Mutational analysis of a minibinder designed against FliJ

The starting design was a 75-residue minibinder that rested two helices and their connecting loop against a largely helical face of the flagellar protein FliJ from Burkholderiales.

Target sequence: MAKHNPMHTLIDLTQNQANEAARQLQNLNASRDDAQAQLSTLYVYRQDYVERLEKATASGISAANYHNFRQFIATLDEAISQQNKIVAQLDQKLEQGKQRWFDHKRQLTSYETLLSRQEQERIQRDNRKEQIMTDELSSNQFRRHHNTH

Starting design: MEEKEERIRFYRDLLEKLRRNERIAEEFAEPVRRFAQFFSPEQVEKMLRSAARNIRRLRRRMETVREKLEEVERE

A model of the two together, with the target as the first chain:
């Protein structure tokens, strides 16, 4: 079309919004995976140090060493609690990001459907005009043949 | 005398227990530093200070026990 249909501009803008939402989702997924990996590491080390404390206790640990071990494990539990909150916050942000992406995709589909309907209507109008013109040409040609003889 | 040998065994056993606990205290700093990114600087400093105090106390006790053991061995 020589004259621009503003629907193409709107589709392009909405596609760009959907692409940006997808990039944001990718970044959030990476952040969430990293936070989950850190949490898993903390749990593995917590269990390791609980086992080390049990072994040391069985072999005769001093009261001072026991208290230091317990304090470390308690501090590690506090870190695990904070990391769980970070993962939960990222999960919530991911859900919100999915809704934003889906909303843009739904809007894009709506605009594409409207554009498709406009193009189909234009094609049908053009087909009718061409059929009318062909019919008129045939009628004129038939009248000339009849009239000349 | 059997009493002398029993006292030597007592001090040797105590010294070995103190040595084991010194090693535990010395090894404690590494995990505190490994996880420092998850802790406040105050928590890290507190835990490292506690470990250092414990090490100093254990070393003083070991020296005292070594001196007692040497005295008994000379009797």
């Amino acid at each position: 079309m020589a004259k621009h249909n503003p629907m193409h501009t709107l589709i392009d803008l909405t596609q760009n919004q959907a692409n940006e939402a997808a990039r944001q989702l990718q970044n959030l997924n990476a952040s969430r995976d990293d936070a989950q990996a850190q949490l898993s590491t903390l749990y593995v080390y917590r269990q390791d140090y609980v086992e080390r404390l049990e072994k040391a206790t069985a072999s005769g640990i001093s009261a001072a060493n026991y208290h230091n071990f317990r304090q470390f494990i308690a501090t590690l539990d506090e870190a695990i609690s904070q990391q769980n909150k970070i993962v939960a916050q990222l999960d919530q942000k991911l859900e919100q990001g999915k809704q934003r992406w889906f909303d843009h995709k739904r809007q894009l589909t709506s605009y594409e459907t409207l554009l498709s309907r406009q193009e189909q209507e234009r094609i049908q109008r053009d087909n009718r005009k061409e059929q009318i013109m062909t019919d008129e040409l045939s009628s004129n040609q038939f009248r000339r043949h009849h009239n000349t003889h | 005398m059997e009493e002398k040998e029993e006292r030597i065994r007592f001090y040797r056993d105590l010294l070995e227990k103190l040595r084991r606990n010194e090693r535990i205290a010395e090894e404690f700093a590494e995990p505190v530093r490994r996880f420092a990114q998850f802790f406040s600087p105050e928590q890290v400093e507190k835990m490292l200070r506690s470990a250092a105090r414990n090490i100093r106390r254990l070393r003083r006790r070991m020296e005292t026990v070594r001196e007692k053991l040497e005295e008994v061995e000379r009797e």

Binder Phe28, Pro31, Val32, Phe35, Phe39 and Met47 surrounded target Phe72, in a hydrophobic patch that extended to target Leu42, Tyr45, Tyr49 and Leu76. At one end, binder Arg20 and Asn21 hydrogen-bonded to the target stretch from Ser59 to Asn65. Binding was never measured; all structures and effects reported here were computed. Each design was made from, and compared with, the best one so far, termed the reference. All mutations were in the binder.

The mutation set Ala25Leu + Phe28His was predicted to fall far below the reference. Ala25 had only grazed target Asn65, while Phe28 had lain against target Asn68 and Phe72. The mutant could not be docked with confidence, perhaps because leucine crowded the interface or because polar histidine suited the aromatic patch poorly.

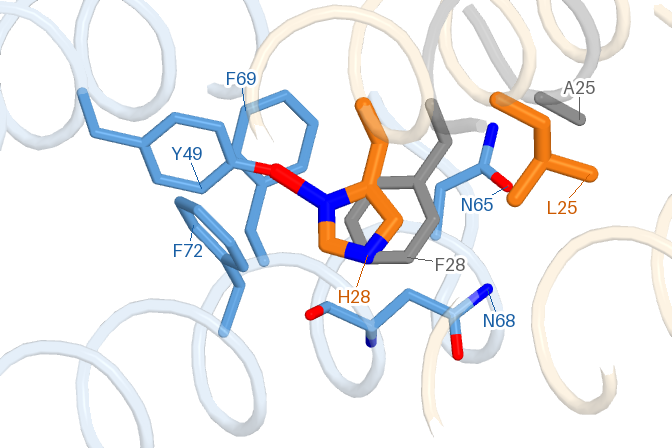
Ala25Leu + Phe28His near target Asn65, Asn68 and Phe72, with old side chains in gray, new ones in orange and target residues in blue. The close-ups each come from a single predicted structure, whose polar contacts are dashed; the text follows the consensus of the predictions, so the two can differ.

With Glu30Asp + Phe35Asn, the binder was computed to perform far worse than the reference. Again, no reliable binding arrangement emerged. Glu30 had been marginal to the interface, but Phe35 had covered target Leu42, Tyr45, Phe72 and Leu76, so a small polar amide on that hydrophobic surface was the likelier cause.

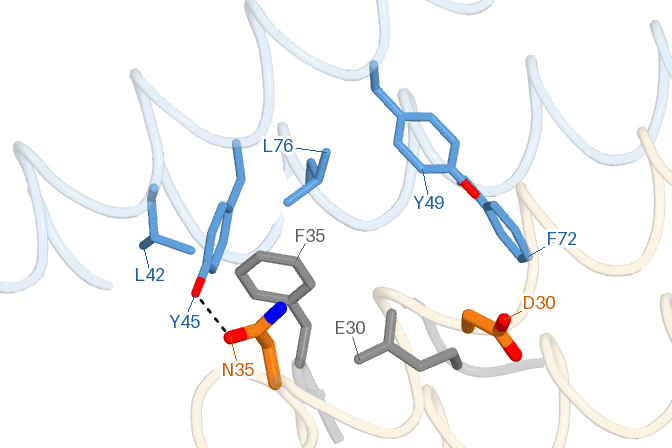
Glu30Asp + Phe35Asn near target Leu42, Tyr45, Tyr49, Phe72 and Leu76.

Introducing Arg34Gln + Arg57Val lowered the predicted affinity. The long arginine side chain at 34 had rested on target Tyr45, which glutamine scarcely reached. Valine at 57 also gave up a faint contact with target Ala64.

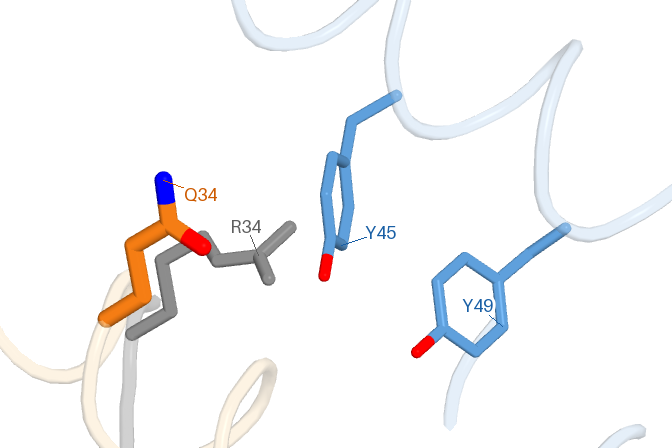
Arg34Gln beside target Tyr45 and Tyr49.

The pair Phe28Tyr + Phe39Met was predicted to underperform the reference. Tyrosine retained the contacts with target Asn68 and Phe72, but methionine reached only target Thr75, where Phe39 had also met Phe72 and Leu76. The hydrogen bond from binder Gln43 to target Glu78 was lost too, and new contacts elsewhere apparently did not compensate.

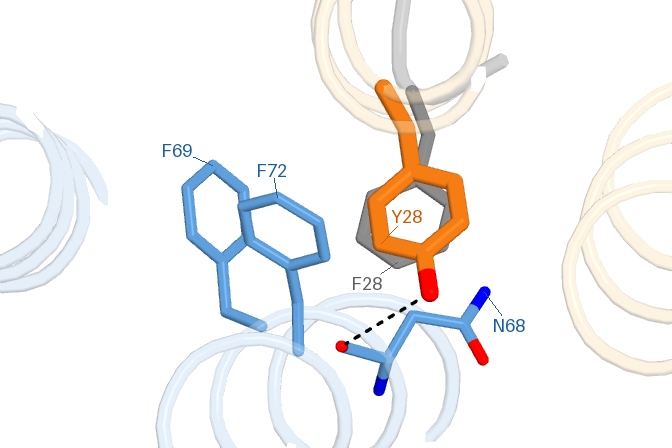
Phe28Tyr beside target Asn68, Phe69 and Phe72.

When Ala25Ile + Phe28Leu was assessed, the modelled binder fell far short of the reference. No dependable complex was obtained. Leucine kept position 28 hydrophobic, and this was the second large loss to involve enlarging Ala25, which suggested, without establishing, that there was little room beside target Asn65.

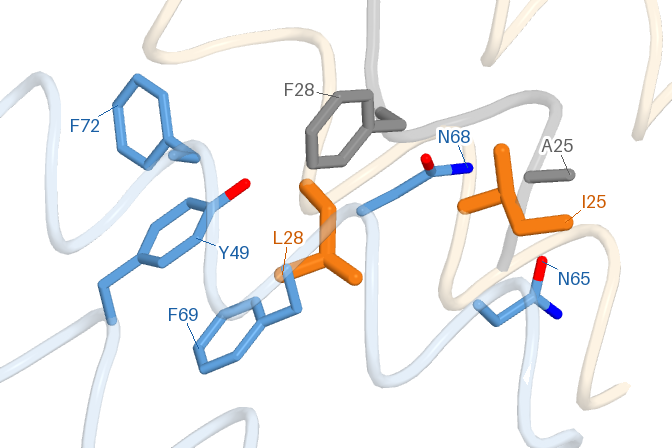
Ala25Ile + Phe28Leu near target Asn65, Asn68, Phe69 and Phe72.

Introducing Glu30Val + Phe38Leu sharply reduced the predicted affinity. Valine lost a faint contact with target Tyr49, while leucine kept target Gln38 and Leu42 and added Tyr45. Elsewhere, binder Pro31 left target Phe72 and binder Arg34 left target Tyr45, although Phe28 gained contacts. These mixed changes did not readily explain so large a drop.

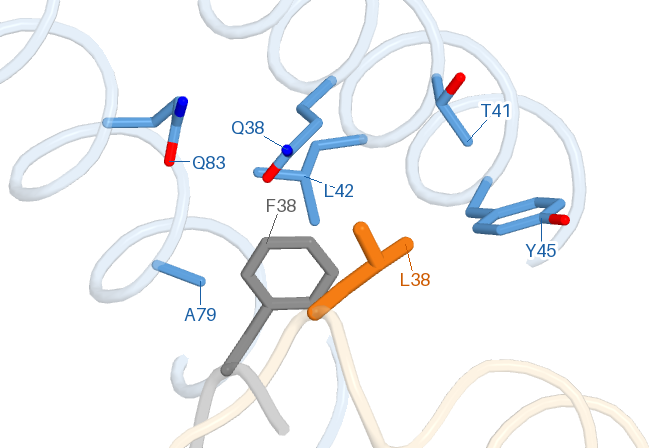
Phe38Leu near target Gln38, Leu42 and Tyr45.

The set Arg20Ser + Phe39Trp ranked far below the reference in the prediction. Its position on the target was uncertain. Serine may have been too short to reproduce the arginine's hydrogen bond to the backbone of target Ser59, and tryptophan may have been too large for the site among target Phe72, Thr75 and Leu76.

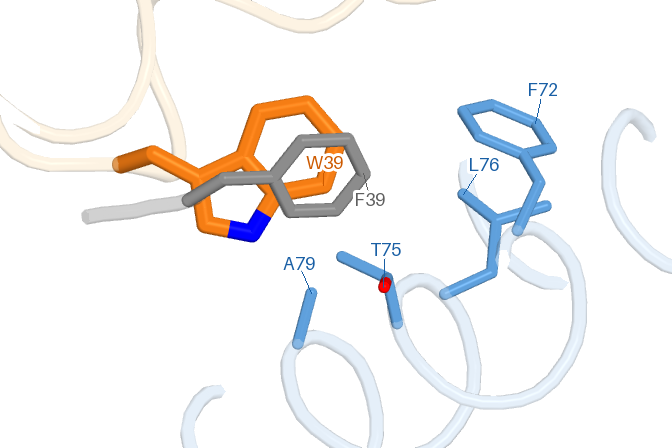
Phe39Trp near target Phe72, Thr75, Leu76 and Ala79.

With Phe35Leu + Asn54Phe, the binder was predicted to do far worse than the reference. Leucine kept only target Tyr45 from the patch that Phe35 had covered. Phenylalanine at 54 lay against target Ala64 and Asn65 but could not supply the former hydrogen bond to Asn65, and the bond from binder Ser50 to target Asn68 also disappeared. Disruption of this polar edge may have contributed.

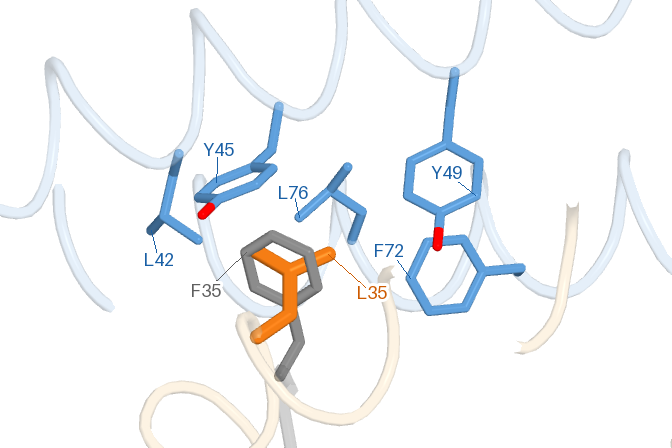
Phe35Leu near target Leu42, Tyr45, Phe72 and Leu76.

Introducing Val32Phe + Ala51Leu greatly weakened predicted binding. Neither larger side chain found a new partner: position 32 still met target Phe72, and position 51 still only brushed target Asn68. Binder Pro31 lost its contact with Phe72, possibly because the added bulk disturbed the fit around that ring.

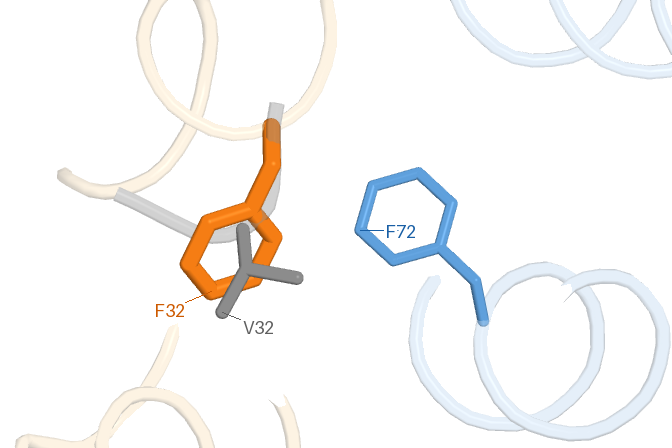
Val32Phe beside target Phe72.

The combination Arg20His + Phe35Tyr was computed to underperform the reference. Histidine preserved the hydrogen bond to the backbone of target Ser59 and added further contact with that residue. Tyrosine, however, lay against target Tyr45 and Tyr49 and no longer reached Leu42, Phe72 or Leu76. Its hydroxyl may have been poorly accommodated among those nonpolar side chains.

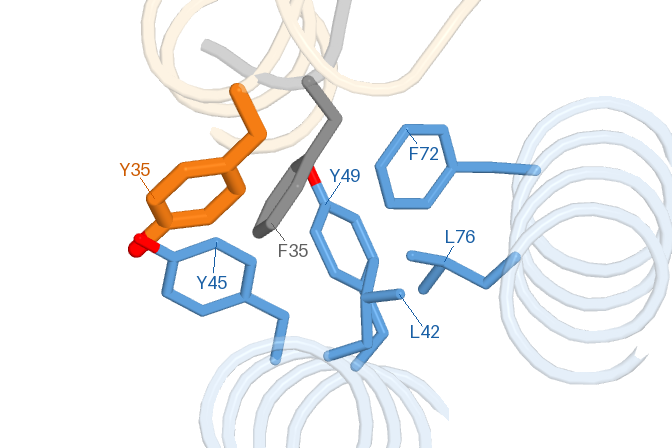
Phe35Tyr near target Leu42, Tyr45, Tyr49, Phe72 and Leu76.

When Pro31Ala + Phe35Leu was assessed, the binder was predicted to outperform the reference. Alanine kept the contacts with target Tyr49 and Phe72, and leucine met target Tyr45 and Phe72. Binder Ile24 gained target Ile61, and both Ile24 and Phe28 reached target Phe69. Because proline lacks a backbone amide hydrogen and tends to bend helices, its removal may have let the first helix seat better. The earlier loss with Phe35Leu thus depended on context. This design became the reference.

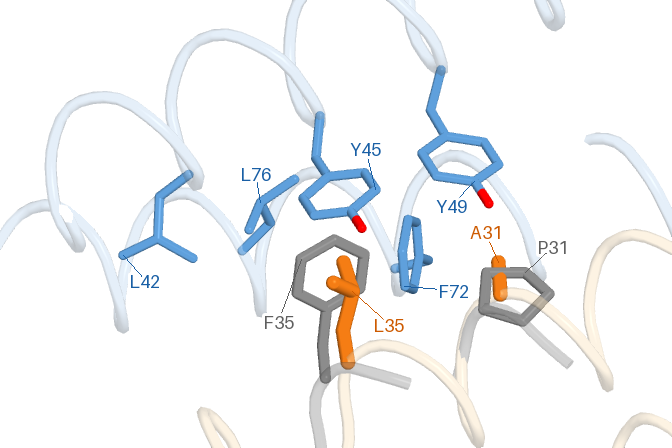
Pro31Ala + Phe35Leu near target Tyr45, Tyr49 and Phe72.

Introducing Asn21Gln + Glu26Lys left the predicted affinity about the same. Glutamine maintained the hydrogen bonds to target Ser62 and Asn65 and also reached Gly60 and Ile61, with no evident benefit. Position 26 had no stable target contact with either charge. The reference was kept.

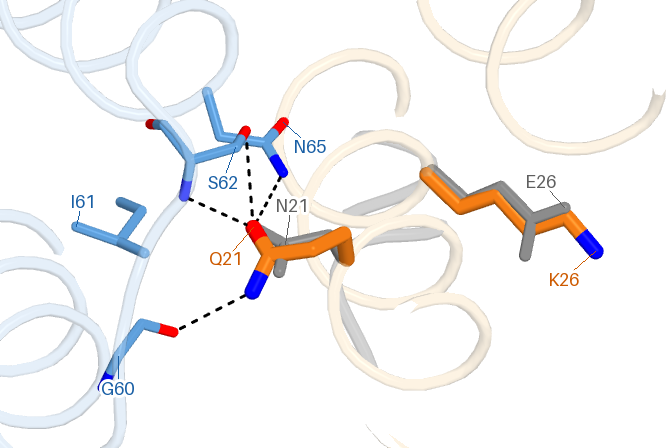
Asn21Gln + Glu26Lys, shown with target Gly60, Ile61, Ser62 and Asn65.

The set Phe28Tyr + Leu35Gly was predicted to rank below the reference. Tyrosine lost target Phe69, and glycine replaced the side-chain contacts with target Tyr45 and Phe72 with a backbone hydrogen bond to Tyr45. The binder shifted, and its Ile24, Gln43 and Met47 each lost contact with part of the target. Glycine probably left the hydrophobic patch underfilled, and it also tends to destabilize helices.

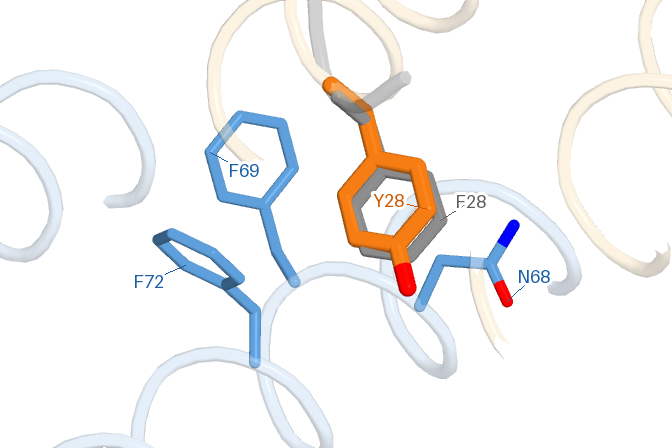
Phe28Tyr, made in the Pro31Ala + Phe35Leu background, beside target Asn68, Phe69 and Phe72.

With Ile24His + Ser50Asn, the modelled binder performed much like the reference. Histidine exchanged target Ile61 and Phe69 for Ala56 while keeping Asn65, and asparagine at 50 lost the hydrogen bond to target Asn68. Position 24 therefore appeared to tolerate a ring, and that bond appeared dispensable here. Neither mutation was retained.

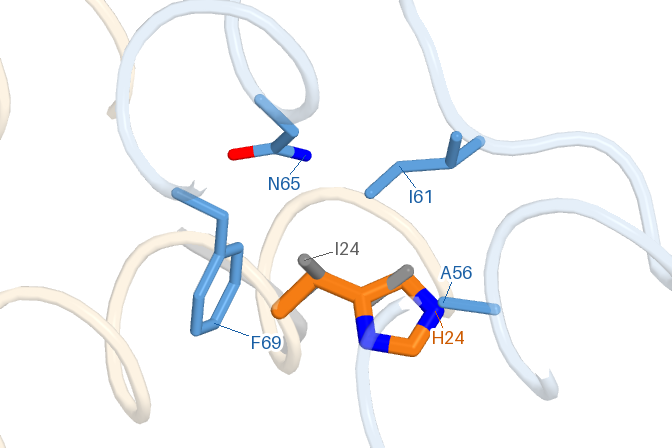
Ile24His near target Ala56, Ile61, Asn65 and Phe69.

Introducing Ala31Leu + Leu35Arg caused a large fall in predicted affinity. Both positions lost target Phe72, leaving residue 31 on target Tyr49 and residue 35 on target Tyr45. Binder Ile24, Phe28 and Arg34 lost contacts as well. A charged group at the hydrophobic site of residue 35 was a plausible cause.

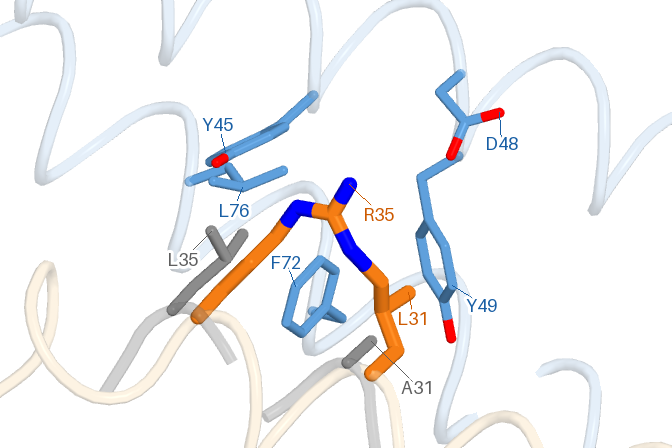
Ala31Leu + Leu35Arg near target Tyr45, Tyr49 and Phe72.

The pair Asn21Gly + Ala31Phe was predicted to roughly match the reference. Glycine kept only the backbone hydrogen bond to target Asn65. Phenylalanine retained target Tyr49 and Phe72 and added Tyr45, Asp48 and Arg52, while binder Glu27 formed a salt bridge with that arginine. These gains may have offset the losses at 21 and the lost contacts with target Ile61 and Phe69. Position 31 could evidently hold a large side chain, but the reference was unchanged.

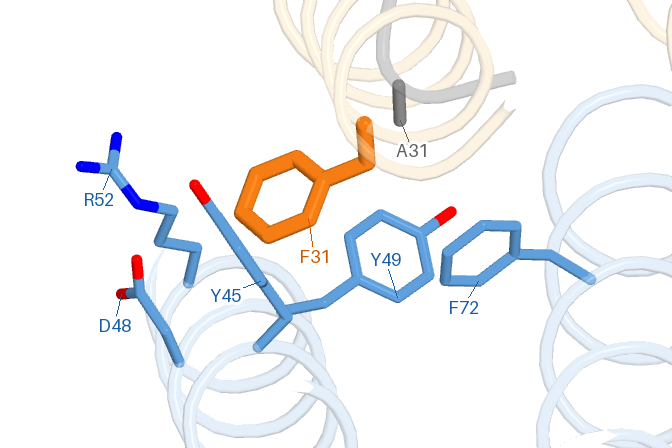
Ala31Phe near target Tyr45, Asp48, Tyr49, Arg52 and Phe72.

When Arg34Trp + Ser50His was assessed, the binder was computed to underperform the reference. Tryptophan lay against target Tyr45 and hydrogen-bonded to it, giving up the arginine's bond to target Tyr49 but removing a positive charge near target Arg52. Histidine lost the bond to target Asn68. Since an earlier design had tolerated that loss, the contacts offered no clear explanation.

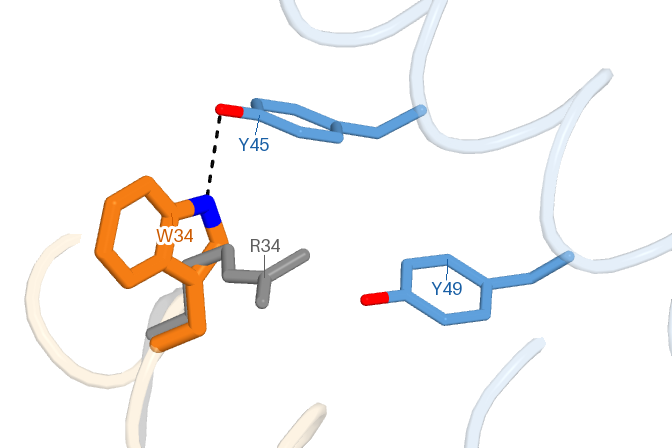
Arg34Trp beside target Tyr45 and Tyr49.

Introducing Ile24Trp + Phe28Leu raised the predicted affinity. Tryptophan kept target Ile61 and Phe69 and exchanged Asn65 for Ala56 and Ser59, while leucine kept target Asn68, Phe69 and Phe72 and added Tyr49. Binder Glu27 formed a salt bridge with target Arg52 and a backbone hydrogen bond to Tyr49. Binder Arg34 lost its contacts with both target tyrosines, along with its unfavorable proximity to Arg52. The large ring and the more compact leucine may have fitted the surface well together, although neither was tested alone. The earlier loss with Phe28Leu may therefore have reflected Ala25Ile or the different background. This design became the reference.

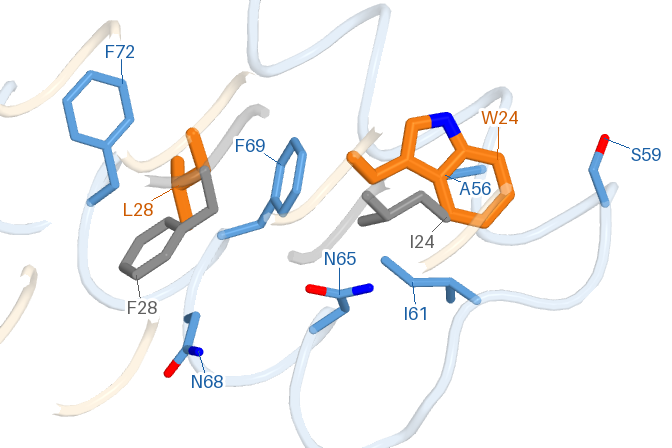
Ile24Trp + Phe28Leu near target Ala56, Ser59, Ile61, Phe69 and Phe72.

The best design overall thus carried Ile24Trp + Phe28Leu + Pro31Ala + Phe35Leu. It was predicted to be far better than the starting design, and its interface was modelled with confidence.

Final design: MEEKEERIRFYRDLLEKLRRNERWAEELAEAVRRLAQFFSPEQVEKMLRSAARNIRRLRRRMETVREKLEEVERE

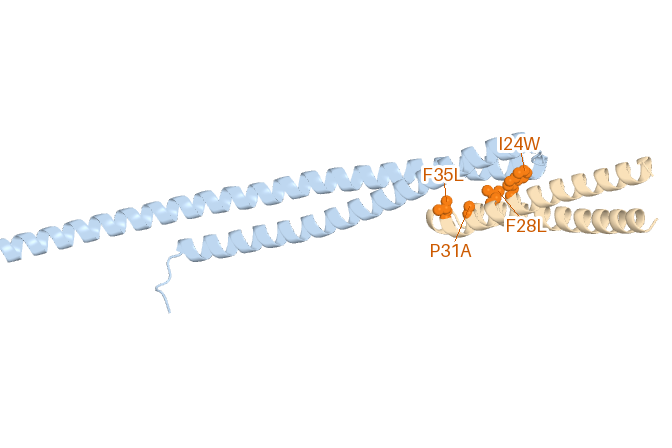
The final complex, with the target in pale blue, the binder in pale orange and the side chains that differ from the start as orange spheres.

Taken together, the predictions favored continuous nonpolar coverage of target Phe72 and the neighboring Tyr45, Tyr49 and Phe69. On the binder, this came from leucine at 28 and 35, alanine at 31, valine at 32, phenylalanine at 39 and methionine at 47. Tryptophan at 24 extended the coverage to target Ala56 and Ile61, and phenylalanine at 38 to target Leu42. The favored interface had a polar rim, with binder Arg20 and Asn21 bonding to the target's Ser59 to Ser62 stretch, Ser50 and Asn54 to target Asn68 and Asn65, and Glu27 and Gln43 to target Arg52 and Glu78. Some substitutions at 21 and 50 were tolerated.

Because mutations were always paired, the evidence on what to avoid applies to combinations. The predictions disfavored designs with polar or charged side chains or glycine at 35, histidine or tyrosine at 28, added bulk at 25, 32, 51 or 54, or the tested replacements of Arg20, Glu30, Arg34, Phe38 and Phe39. They favored hydrophobic side chains sized to fit together along the first helix, with leucine at 28 and 35 appearing in improved designs only when alanine had replaced the proline at 31.